# A minibinder for hydrogenase 1 maturation protease, side chain by side chain

The target is hydrogenase 1 maturation protease from Alteromonadaceae.

Target sequence: MLSVETTPPIDQIKNAAKRYAIIGVGNLLQRDDGVGVHAVRAMQPLLKSYSNVSCIDAGTLSYELLEWVASSDHTIVIDAAYMRCSPGTVRVFEDEAIADQFKQATTHSVHQITLRDTLLTSQTLYSKPSAVTLIGVEPEAIEWGTSLSPKVNAALSSIIDIAFACLSSDDVQAYKPATQKEAR

Starting design, a 69-residue minibinder: QDLYFDFEYFFRLFFRIVYDFRNGKNLDVLAEKVEKALEILEKNKDKSPGVAFLFRLYKRLYKKVKKRQ

Backbone model:
């Protein structure tokens, strides 16, 4: 979905007028459920010099996701998601497309706030809600363990590249939502 | 007492009220639910940053409910 023109080099994310959050969500002790956390931990040293970018290992602390969405202009969330794809598939969803994809709550973790809930809350409570991007990764194995499955592990470089592309362009067209800006 | 369990309850309740608010449910009922939650959260907001955040979040929701009411 991303075009070459919408994936500029990382040095173009120095737009100091916007605050970005990249958030890894998931449980490192549940194999592929930790893919978001693995991705952001790999990205953190690469993004330290950008004062307008926060790169967060949120783990399973559901309120941290909502807190970061509330304080950022654009939030990129990386998480394992059941998308009815082959394992290791990576998809990008923007704003309303997140709600459409996950009409039922994501069920791989019983205690997590879904992105749908977070998006609706942000749109309801704030006059200028964060734009939200989901980088969803289809899991192969969610079970006790610390290692990613081979297929999900092989997707890490793509996940990271997509996340960087989201930081470098306001016009990312991974999935085009129909929704316009919301009233507060 | 399990404070973590109480957090999950209030988070689930919060999102349920947000859904009901967006779908035009009875605002008097929603305001009452938020008021009761705020009473409990206020008594507990100093116990952790998470409870303090949730209290602020419910306060913001209350303002939205009252403004529409």
């Amino acid at each position: 979905m991303l075009s070459v023109e919408t994936t500029p080099p990382i040095d173009q994310i120095k737009n100091a007028a916007k605050r970005y959050a990249i958030i890894g969500v998931g449980n490192l002790l549940q194999r592929d459920d930790g893919v978001g956390v693995h991705a952001v931990r790999a990205m953190q040293p690469l993004l330290k010099s950008y004062s307008n970018v926060s790169c967060i290992d949120a783990g399973t602390l559901s309120y941290e996701l909502l807190e970061w969405v509330a304080s950022s202009d654009h939030t990129i969330v990386i998480d394992a998601a059941y998308m009815r794809c082959s394992p290791g598939t990576v998809r990008v969803f923007e704003d309303e497309a997140i709600a459409d994809q996950f009409k039922q709550a994501t069920t791989h973790s019983v205690h997590q706030i879904t992105l749908r809930d977070t998006l609706l809350t942000s749109q309801t409570l704030y006059s200028k809600p964060s734009a939200v991007t989901l980088i969803g990764v289809e899991p192969e194995a969610i079970e006790w363990g610390t290692s990613l499955s081979p297929k999900v592990n092989a997707a890490l470089s793509s996940i990271i590249d997509i996340a960087f592309a989201c930081l470098s362009s306001d016009d990312v067209q991974a999935y085009k939502p129909a929704t316009q800006k919301e009233a507060r | 007492q399990d404070l973590y369990f109480d957090f999950e309850y209030f988070f689930r309740l919060f999102f349920r009220i947000v859904y009901d608010f967006r779908n035009g449910k009875n605002l008097d009922v929603l305001a009452e639910k938020v008021e009761k939650a705020l009473e409990i959260l206020e008594k507990n907001k100093d116990k952790s940053p998470g409870v303090a955040f949730l209290f602020r979040l419910y306060k913001r929701l209350y303002k939205k409910v009252k403004k529409r009411q």

Structures and binding changes alike are computed, not measured: each variant is judged by how favourably a structure prediction model rates its interface with the target.

## Where helix 3 begins, near Y63 and E67

Round 1. The binder's E8, on helix 1, has no steady contact with the target, and its G50, on helix 3, only grazes the target's Y63. True or false: the paired replacements E8->I and G50->F make the binder a weaker binder of the target?

Result: True, it is predicted to become weaker, and the starting design stays the current lead. F50 does rest against Y63, and the binder's F11 gains the target's L66, so the contacts don't explain the drop. A ring may simply be too bulky where glycine was, but E8->I could also be to blame.

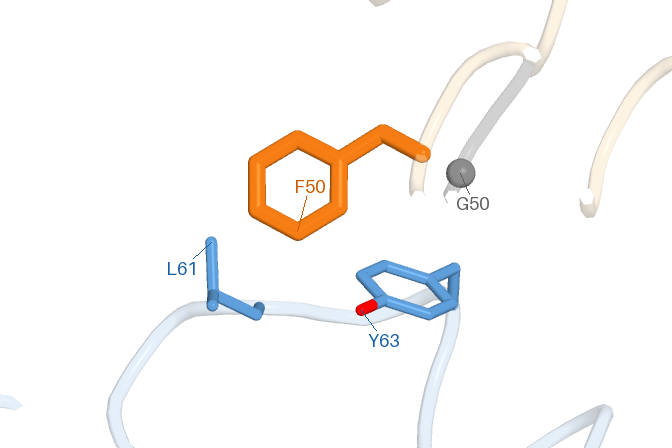
Close-up of G50->F, with the old side chain in gray, the new one in orange and the target's L61 and Y63 in blue. Throughout, dashed lines are the polar contacts of just the one model drawn; a bond that most other predictions lack is treated as absent in the text.

Round 2. On helix 3, the binder's F53 covers the target's L66 and E67, while L61 sits against L125. Is the variant with F53->M and L61->A an improvement over the current lead for binding the target?

Result: No, the prediction is a step backward, and the lead is unchanged. M53 touches Y63 and E67 but no longer L66, and A61 merely brushes L125. V18 picks up T121 and R56 forms a salt bridge with E67, yet these gains don't make up the difference. The likely reason is lost greasy surface, though the pair can't be separated.

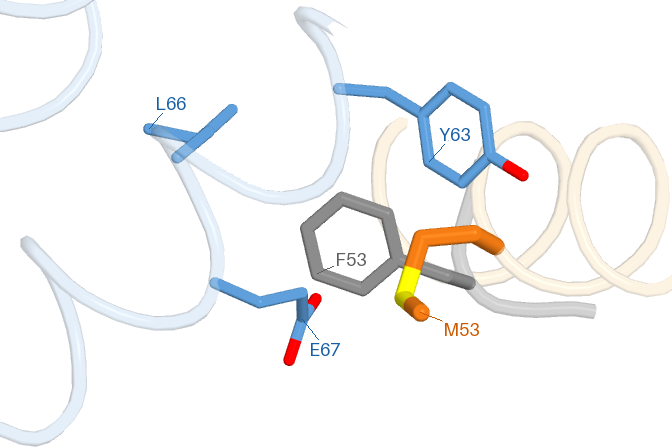
Close-up of F53->M, with the target's Y63, L66 and E67 drawn.

Round 3. Three replacements come together: L3->P in the leading loop, V18->I on helix 1 and P49->H on helix 3. L3 and P49 have no steady target contact, and V18 leans on the target's T124. Do they favour binding or disfavour it?

Result: They favour it, by prediction, and all three carry forward in a new current lead. I18 now reaches T121, T124 and L125, and H49 both packs against E67 and hydrogen-bonds to it. P3 still touches nothing. Isoleucine's extra carbon probably helps it cover more of the target, but the trio shares the credit.

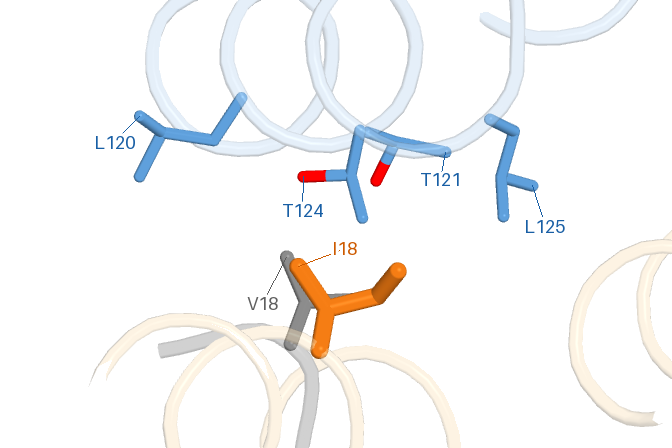
Close-up of V18->I, with the target's L120, T121, T124 and L125 drawn.

## The middle of helix 1 and the far half of helix 3

Round 4. Three helix 1 residues change: F15, which covers the target's L66, I113 and D117; I18, on T121, T124 and L125; and R22, which lies on L120 and hydrogen-bonds to T124. Are F15->H, I18->T and R22->T together something I'd regret ordering, binding-wise?

Result: Probably; predicted binding gets far worse, and the lead stands. The model no longer settles on a reliable placement, so there are no new contacts to read. All three replacements are smaller or more polar than what they replace, which may strip helix 1 of its grip, but no single one can be blamed.

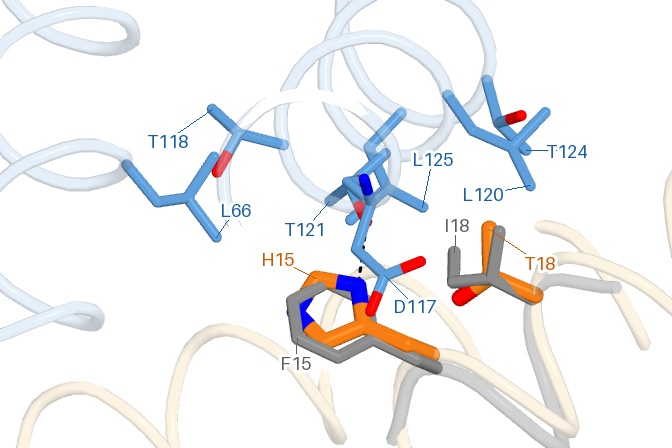
Close-up of F15->H and I18->T, with the target's L66, D117, T118, L120, T121, T124 and L125 drawn.

Round 5. F11, on helix 1, touches the target's Y63, L66 and I113; K64, on helix 3, lies along L125. Is it true that F11->H with K64->L would leave binding to the target unaffected?

Result: No, binding is predicted to drop, and the lead is kept. H11 holds on to Y63 but loses L66 and I113, while L64 covers T124 as well as L125. Elsewhere F7 gains Y63 and I18 gains L120. Histidine is more polar than phenylalanine, so it may suit greasy L66 and I113 less well, although K64->L isn't cleared.

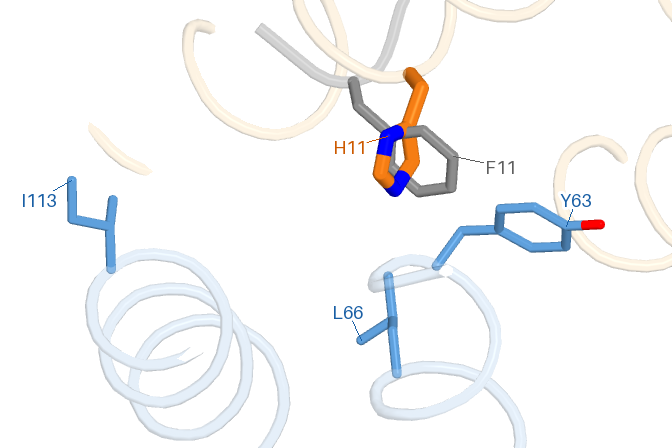
Close-up of F11->H, with the target's Y63, L66 and I113 drawn.

Round 6. The binder's L61, on helix 3, rests against the target's L125. Is L61->V, made alone, harmful or helpful?

Result: Neither, apparently; predicted binding is about the same, and the lead is not replaced. V61 keeps the contact with L125. I18 gains L120, while H49 no longer packs against E67. Valine is a little smaller but just as greasy, which probably explains why it can stand in.

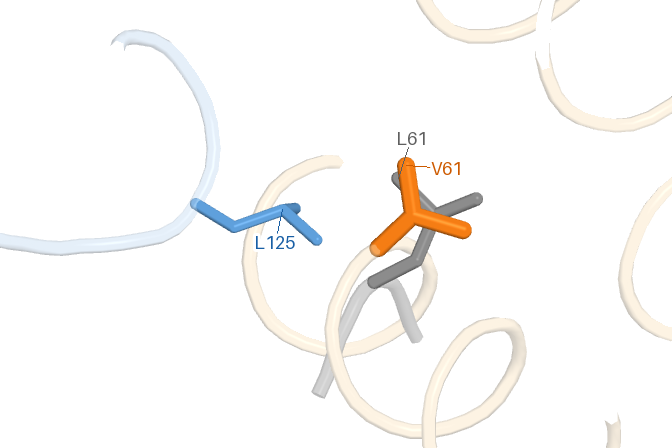
Close-up of L61->V, with the target's L125 drawn.

Round 7. I18 sits mid-helix 1, against the target's T121, T124 and L125. True or false: I18->A, on its own, makes the binder a weaker binder of the target?

Result: True, and by a large margin in the prediction; the lead keeps its isoleucine. A18 only skims T121, and R22 loses its hydrogen bond to T124. F7 gains Y63 and F15 gains T121, without rescuing the design. With nothing else altered, the loss traces to this position, where alanine is probably too small to fill the space.

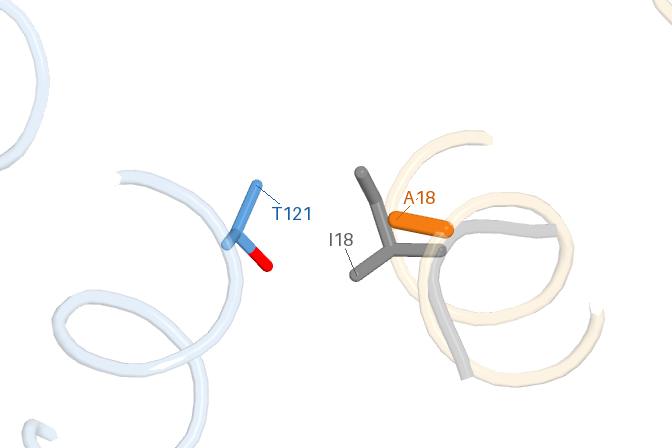
Close-up of I18->A, the old binder laid onto the new pose, with the target's T121 drawn.

Round 8. Y4 and D6, in the leading loop, have no steady target contact; K64, on helix 3, lies along the target's L125. Is the variant with Y4->E, D6->N and K64->V an improvement over the current lead for binding the target?

Result: No, it's predicted to be on par, so the lead stays. E4 and N6 touch nothing steadily, and V64 still rests on L125. Valine offers a greasy surface to a greasy neighbour, much as the carbon chain of lysine can, which may be why little changes.

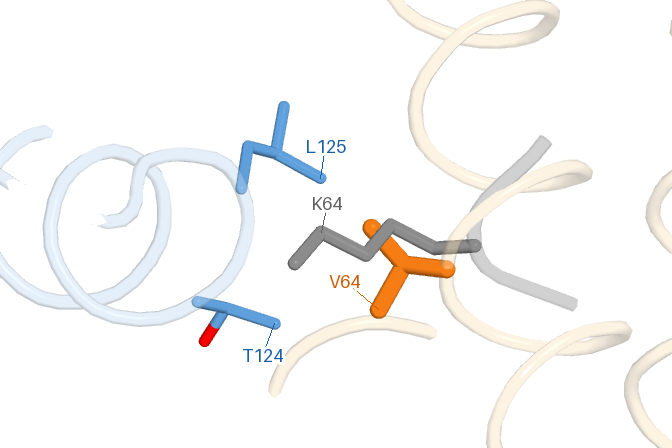
Close-up of K64->V, with the target's T124 and L125 drawn.

Round 9. I18 covers the target's T121, T124 and L125; on helix 3, L57 touches L66 and L61 touches L125. Do I18->L, L57->F and L61->H, made together, favour binding or disfavour it?

Result: They disfavour it, and the predicted loss is large; the lead holds. The variant has no dependable pose, so its contacts can't be compared. Polar histidine may be a poor partner for L125, but the leucine and the phenylalanine are equally open to suspicion.

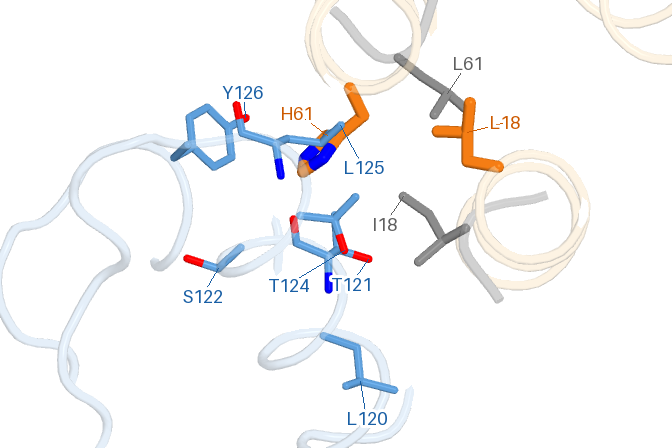
Close-up of I18->L and L61->H, the variant laid onto the earlier design's pose, with the target's L120, T121, S122, T124, L125 and Y126 drawn.

## Where helix 1 and helix 3 share L66 and E67

Round 10. F15, on helix 1, covers the target's L66, I113 and D117. On helix 3, F53 covers L66 and E67, and K64 lies on L125. Is the combination F15->I, F53->S and K64->E something I'd regret ordering, binding-wise?

Result: Not really; binding is predicted to be about unchanged, and the lead remains. I15 keeps only I113, S53 hydrogen-bonds to E67, and E64 still touches L125. F7 gains Y63, Y19 gains D117 and R56 forms a salt bridge with E67, while H49 loses its contacts there. The new polar contacts may offset the lost greasy ones.

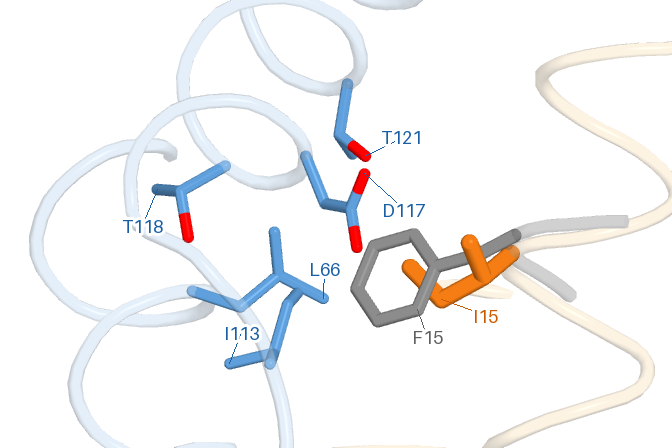
Close-up of F15->I, with the target's L66, I113, D117, T118 and T121 drawn.

Round 11. On helix 1, E8 grazes the target's H111, and R22 lies on L120 and hydrogen-bonds to T124. On helix 3, R56 grazes E67. Is it true that E8->L, R22->I and R56->L would leave binding to the target unaffected?

Result: No, binding is predicted to drop, and the lead is untouched. L8 and L56 make no steady contact, and I22 only skims L120 and T124. R60 also loses L125, though F7 gains Y63 and F11 gains S62. Isoleucine can't make the side-chain hydrogen bond that arginine did, a plausible part of the loss among three changes.

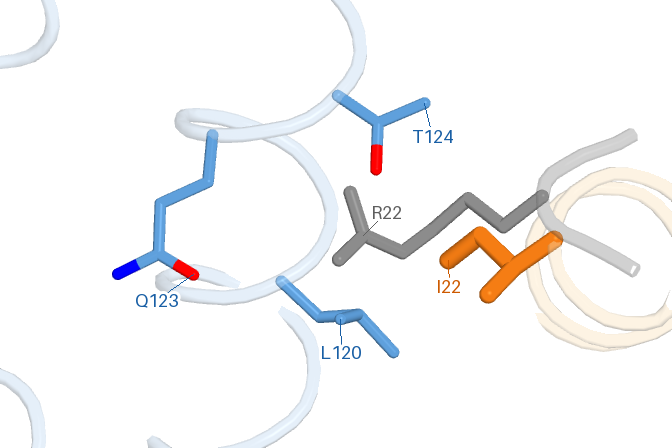
Close-up of R22->I, with the target's L120, Q123 and T124 drawn.

Round 12. F15 covers the target's L66, I113 and D117; F53 covers L66 and E67; and R60, on helix 3, lies against L125 and Y126. Are F15->N, F53->H and R60->G harmful or helpful as a set?

Result: Harmful, apparently, with a large predicted loss; the lead survives. No trustworthy pose emerges to show new contacts. Glycine has no side chain with which to cover L125 and Y126, and asparagine is far more polar than phenylalanine, so either could contribute, but the set doesn't say which.

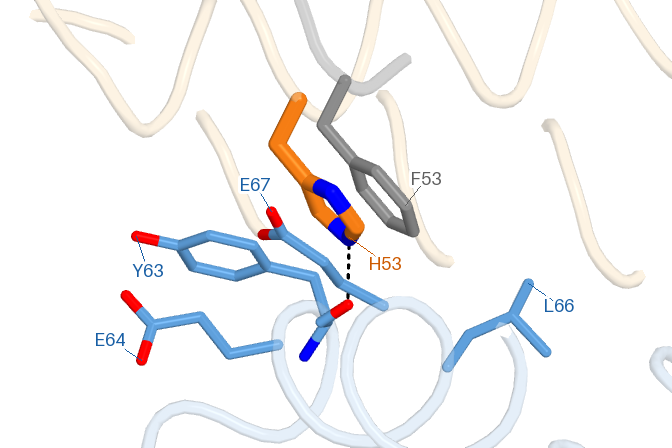
Close-up of F53->H, with the target's Y63, E64, L66 and E67 drawn.

## From Y63 across to D117

Round 13. In the current lead, G50 still only grazes the target's Y63. True or false: G50->A, made alone, makes the binder a weaker binder of the target?

Result: False; it is predicted to become a stronger binder, and A50 joins the new current lead. A50 now rests firmly against Y63, and F11 gains S62. Alanine probably adds just enough greasy surface to meet the tyrosine without demanding much room.

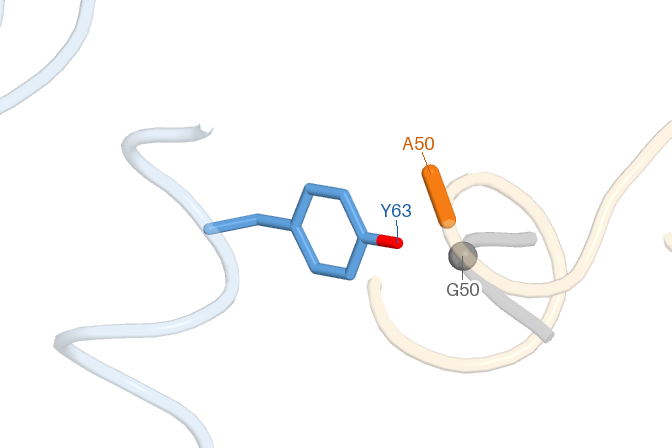
Close-up of G50->A, with the target's Y63 drawn.

Round 14. E8 now packs against the target's Q112 and hydrogen-bonds to it, I18 covers T121, T124 and L125, and L61 rests on L125. Is the variant with E8->K, I18->T and L61->E an improvement over the current lead for binding the target?

Result: No, it's a long step backward in the prediction, and the lead is retained. Again the model finds no pose it can stand behind. Placing a charged glutamate by greasy L125 is a likely handicap, but threonine at 18 and lysine at 8 arrive with it.

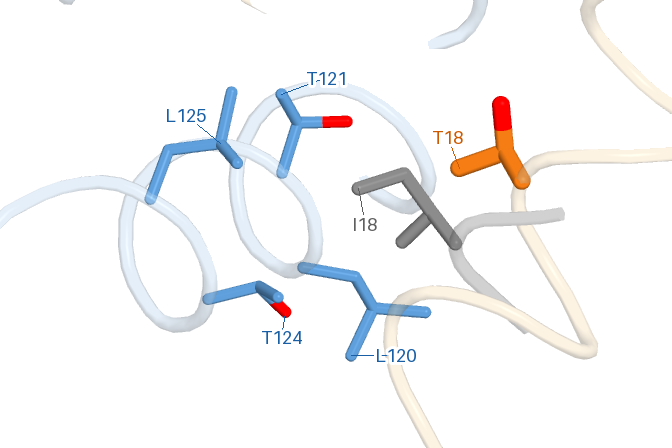
Close-up of I18->T, the variant laid onto the earlier design's pose, with the target's L120, T121, T124 and L125 drawn.

Round 15. F11 touches the target's S62, Y63 and I113, while Y19, also on helix 1, has no steady contact. Do F11->L and Y19->R together favour binding or disfavour it?

Result: They favour it, by prediction, and both enter the new current lead. L11 only skims S62 and L66, but R19 forms a salt bridge with D117, and R22 adds a hydrogen bond to Q123. The attraction between arginine and the oppositely charged aspartate is the likelier source of the gain, though the pair is never split.

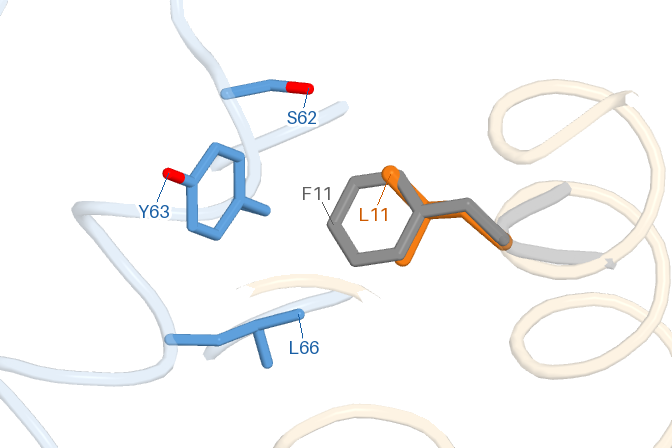
Close-up of F11->L, the old binder laid onto the new pose, with the target's S62, Y63 and L66 drawn.

## Around T121 and L125

Round 16. F14, on helix 1, packs against the target's T121. Is F14->L, made alone, something I'd regret ordering, binding-wise?

Result: Not really; predicted binding is about unchanged, and the lead keeps F14. L14 only brushes T121, and R22 loses its hydrogen bond to Q123. In return F53 reaches A70, and L57 reaches L125 and Y126. These shifts may roughly cancel.

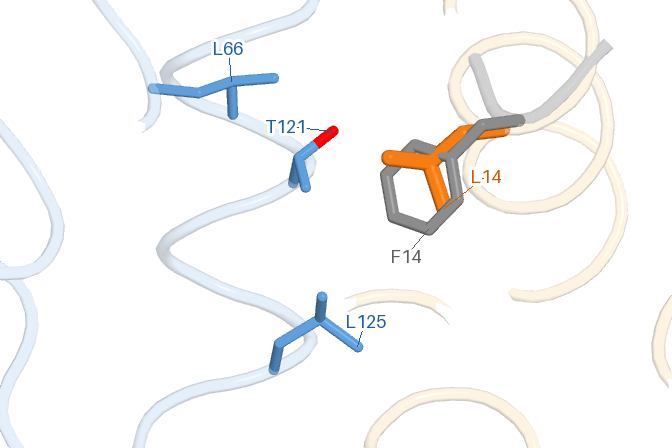
Close-up of F14->L, with the target's L66, T121 and L125 drawn.

Round 17. Y9, on helix 1, has no steady target contact, and K64 lies on the target's L125. Is it true that Y9->R with K64->V would leave binding to the target unaffected?

Result: Yes, essentially unaffected by prediction, so the lead doesn't change. R9 also touches nothing steadily, and V64 stays on L125. Position 9 probably matters little because it doesn't meet the target.

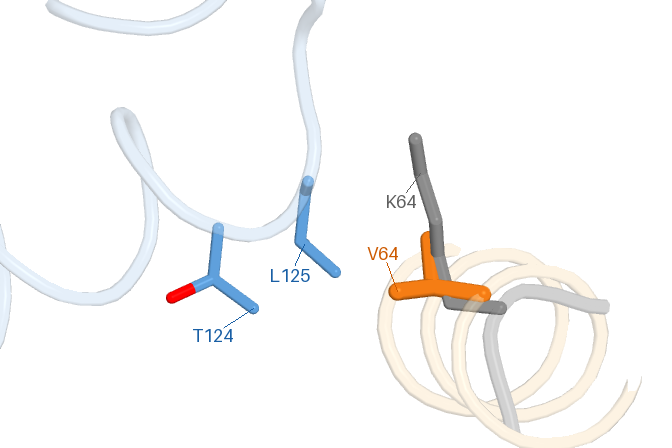
Close-up of K64->V, with the target's T124 and L125 drawn.

The best design overall is therefore the lead from round 15, predicted to bind far better than the starting design. It carries L3->P, F11->L, V18->I, Y19->R, P49->H and G50->A.

Final design: QDPYFDFEYFLRLFFRIIRDFRNGKNLDVLAEKVEKALEILEKNKDKSHAVAFLFRLYKRLYKKVKKRQ

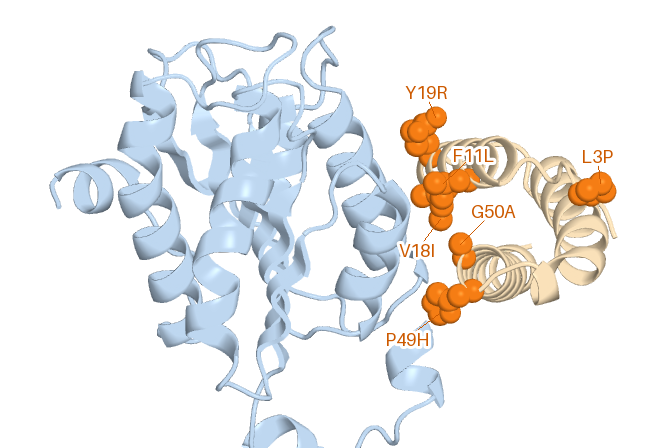
The whole final complex, with the target in pale blue, the binder in pale orange and the side chains that differ from the start as orange spheres.

## What this target wants from a binder

The predictions favor a greasy, well-filled centre on helix 1. Position 18 is the clearest case: isoleucine spans L120, T121, T124 and L125, and alanine alone costs a great deal. Threonine and leucine appear there only in failing combinations, so their own effects stay uncertain.

Position 50 wants something small. Alanine helps by itself against Y63, while phenylalanine appears only in a weaker pair. At position 61, facing L125, valine matches leucine; alanine, histidine and glutamate all occur in losing groups, which makes small or polar choices doubtful. Position 64 is more forgiving, since valine and even glutamate turn up in variants that hold level.

Around the greasy centre, charge and hydrogen bonding seem useful: arginine at 19 for D117, arginine at 22 for T124 and Q123, and histidine at 49 for E67. Each rests on grouped changes, so this is a reasonable expectation, not a settled rule.

Phenylalanines at 15 and 53 cover L66, yet isoleucine and serine replace them in a variant that holds level. Polar replacements at 15 occur only in variants that fall far, always with company. What to avoid, then, is shrinking position 18, and, more tentatively, crowding position 50 or putting polar groups against L125.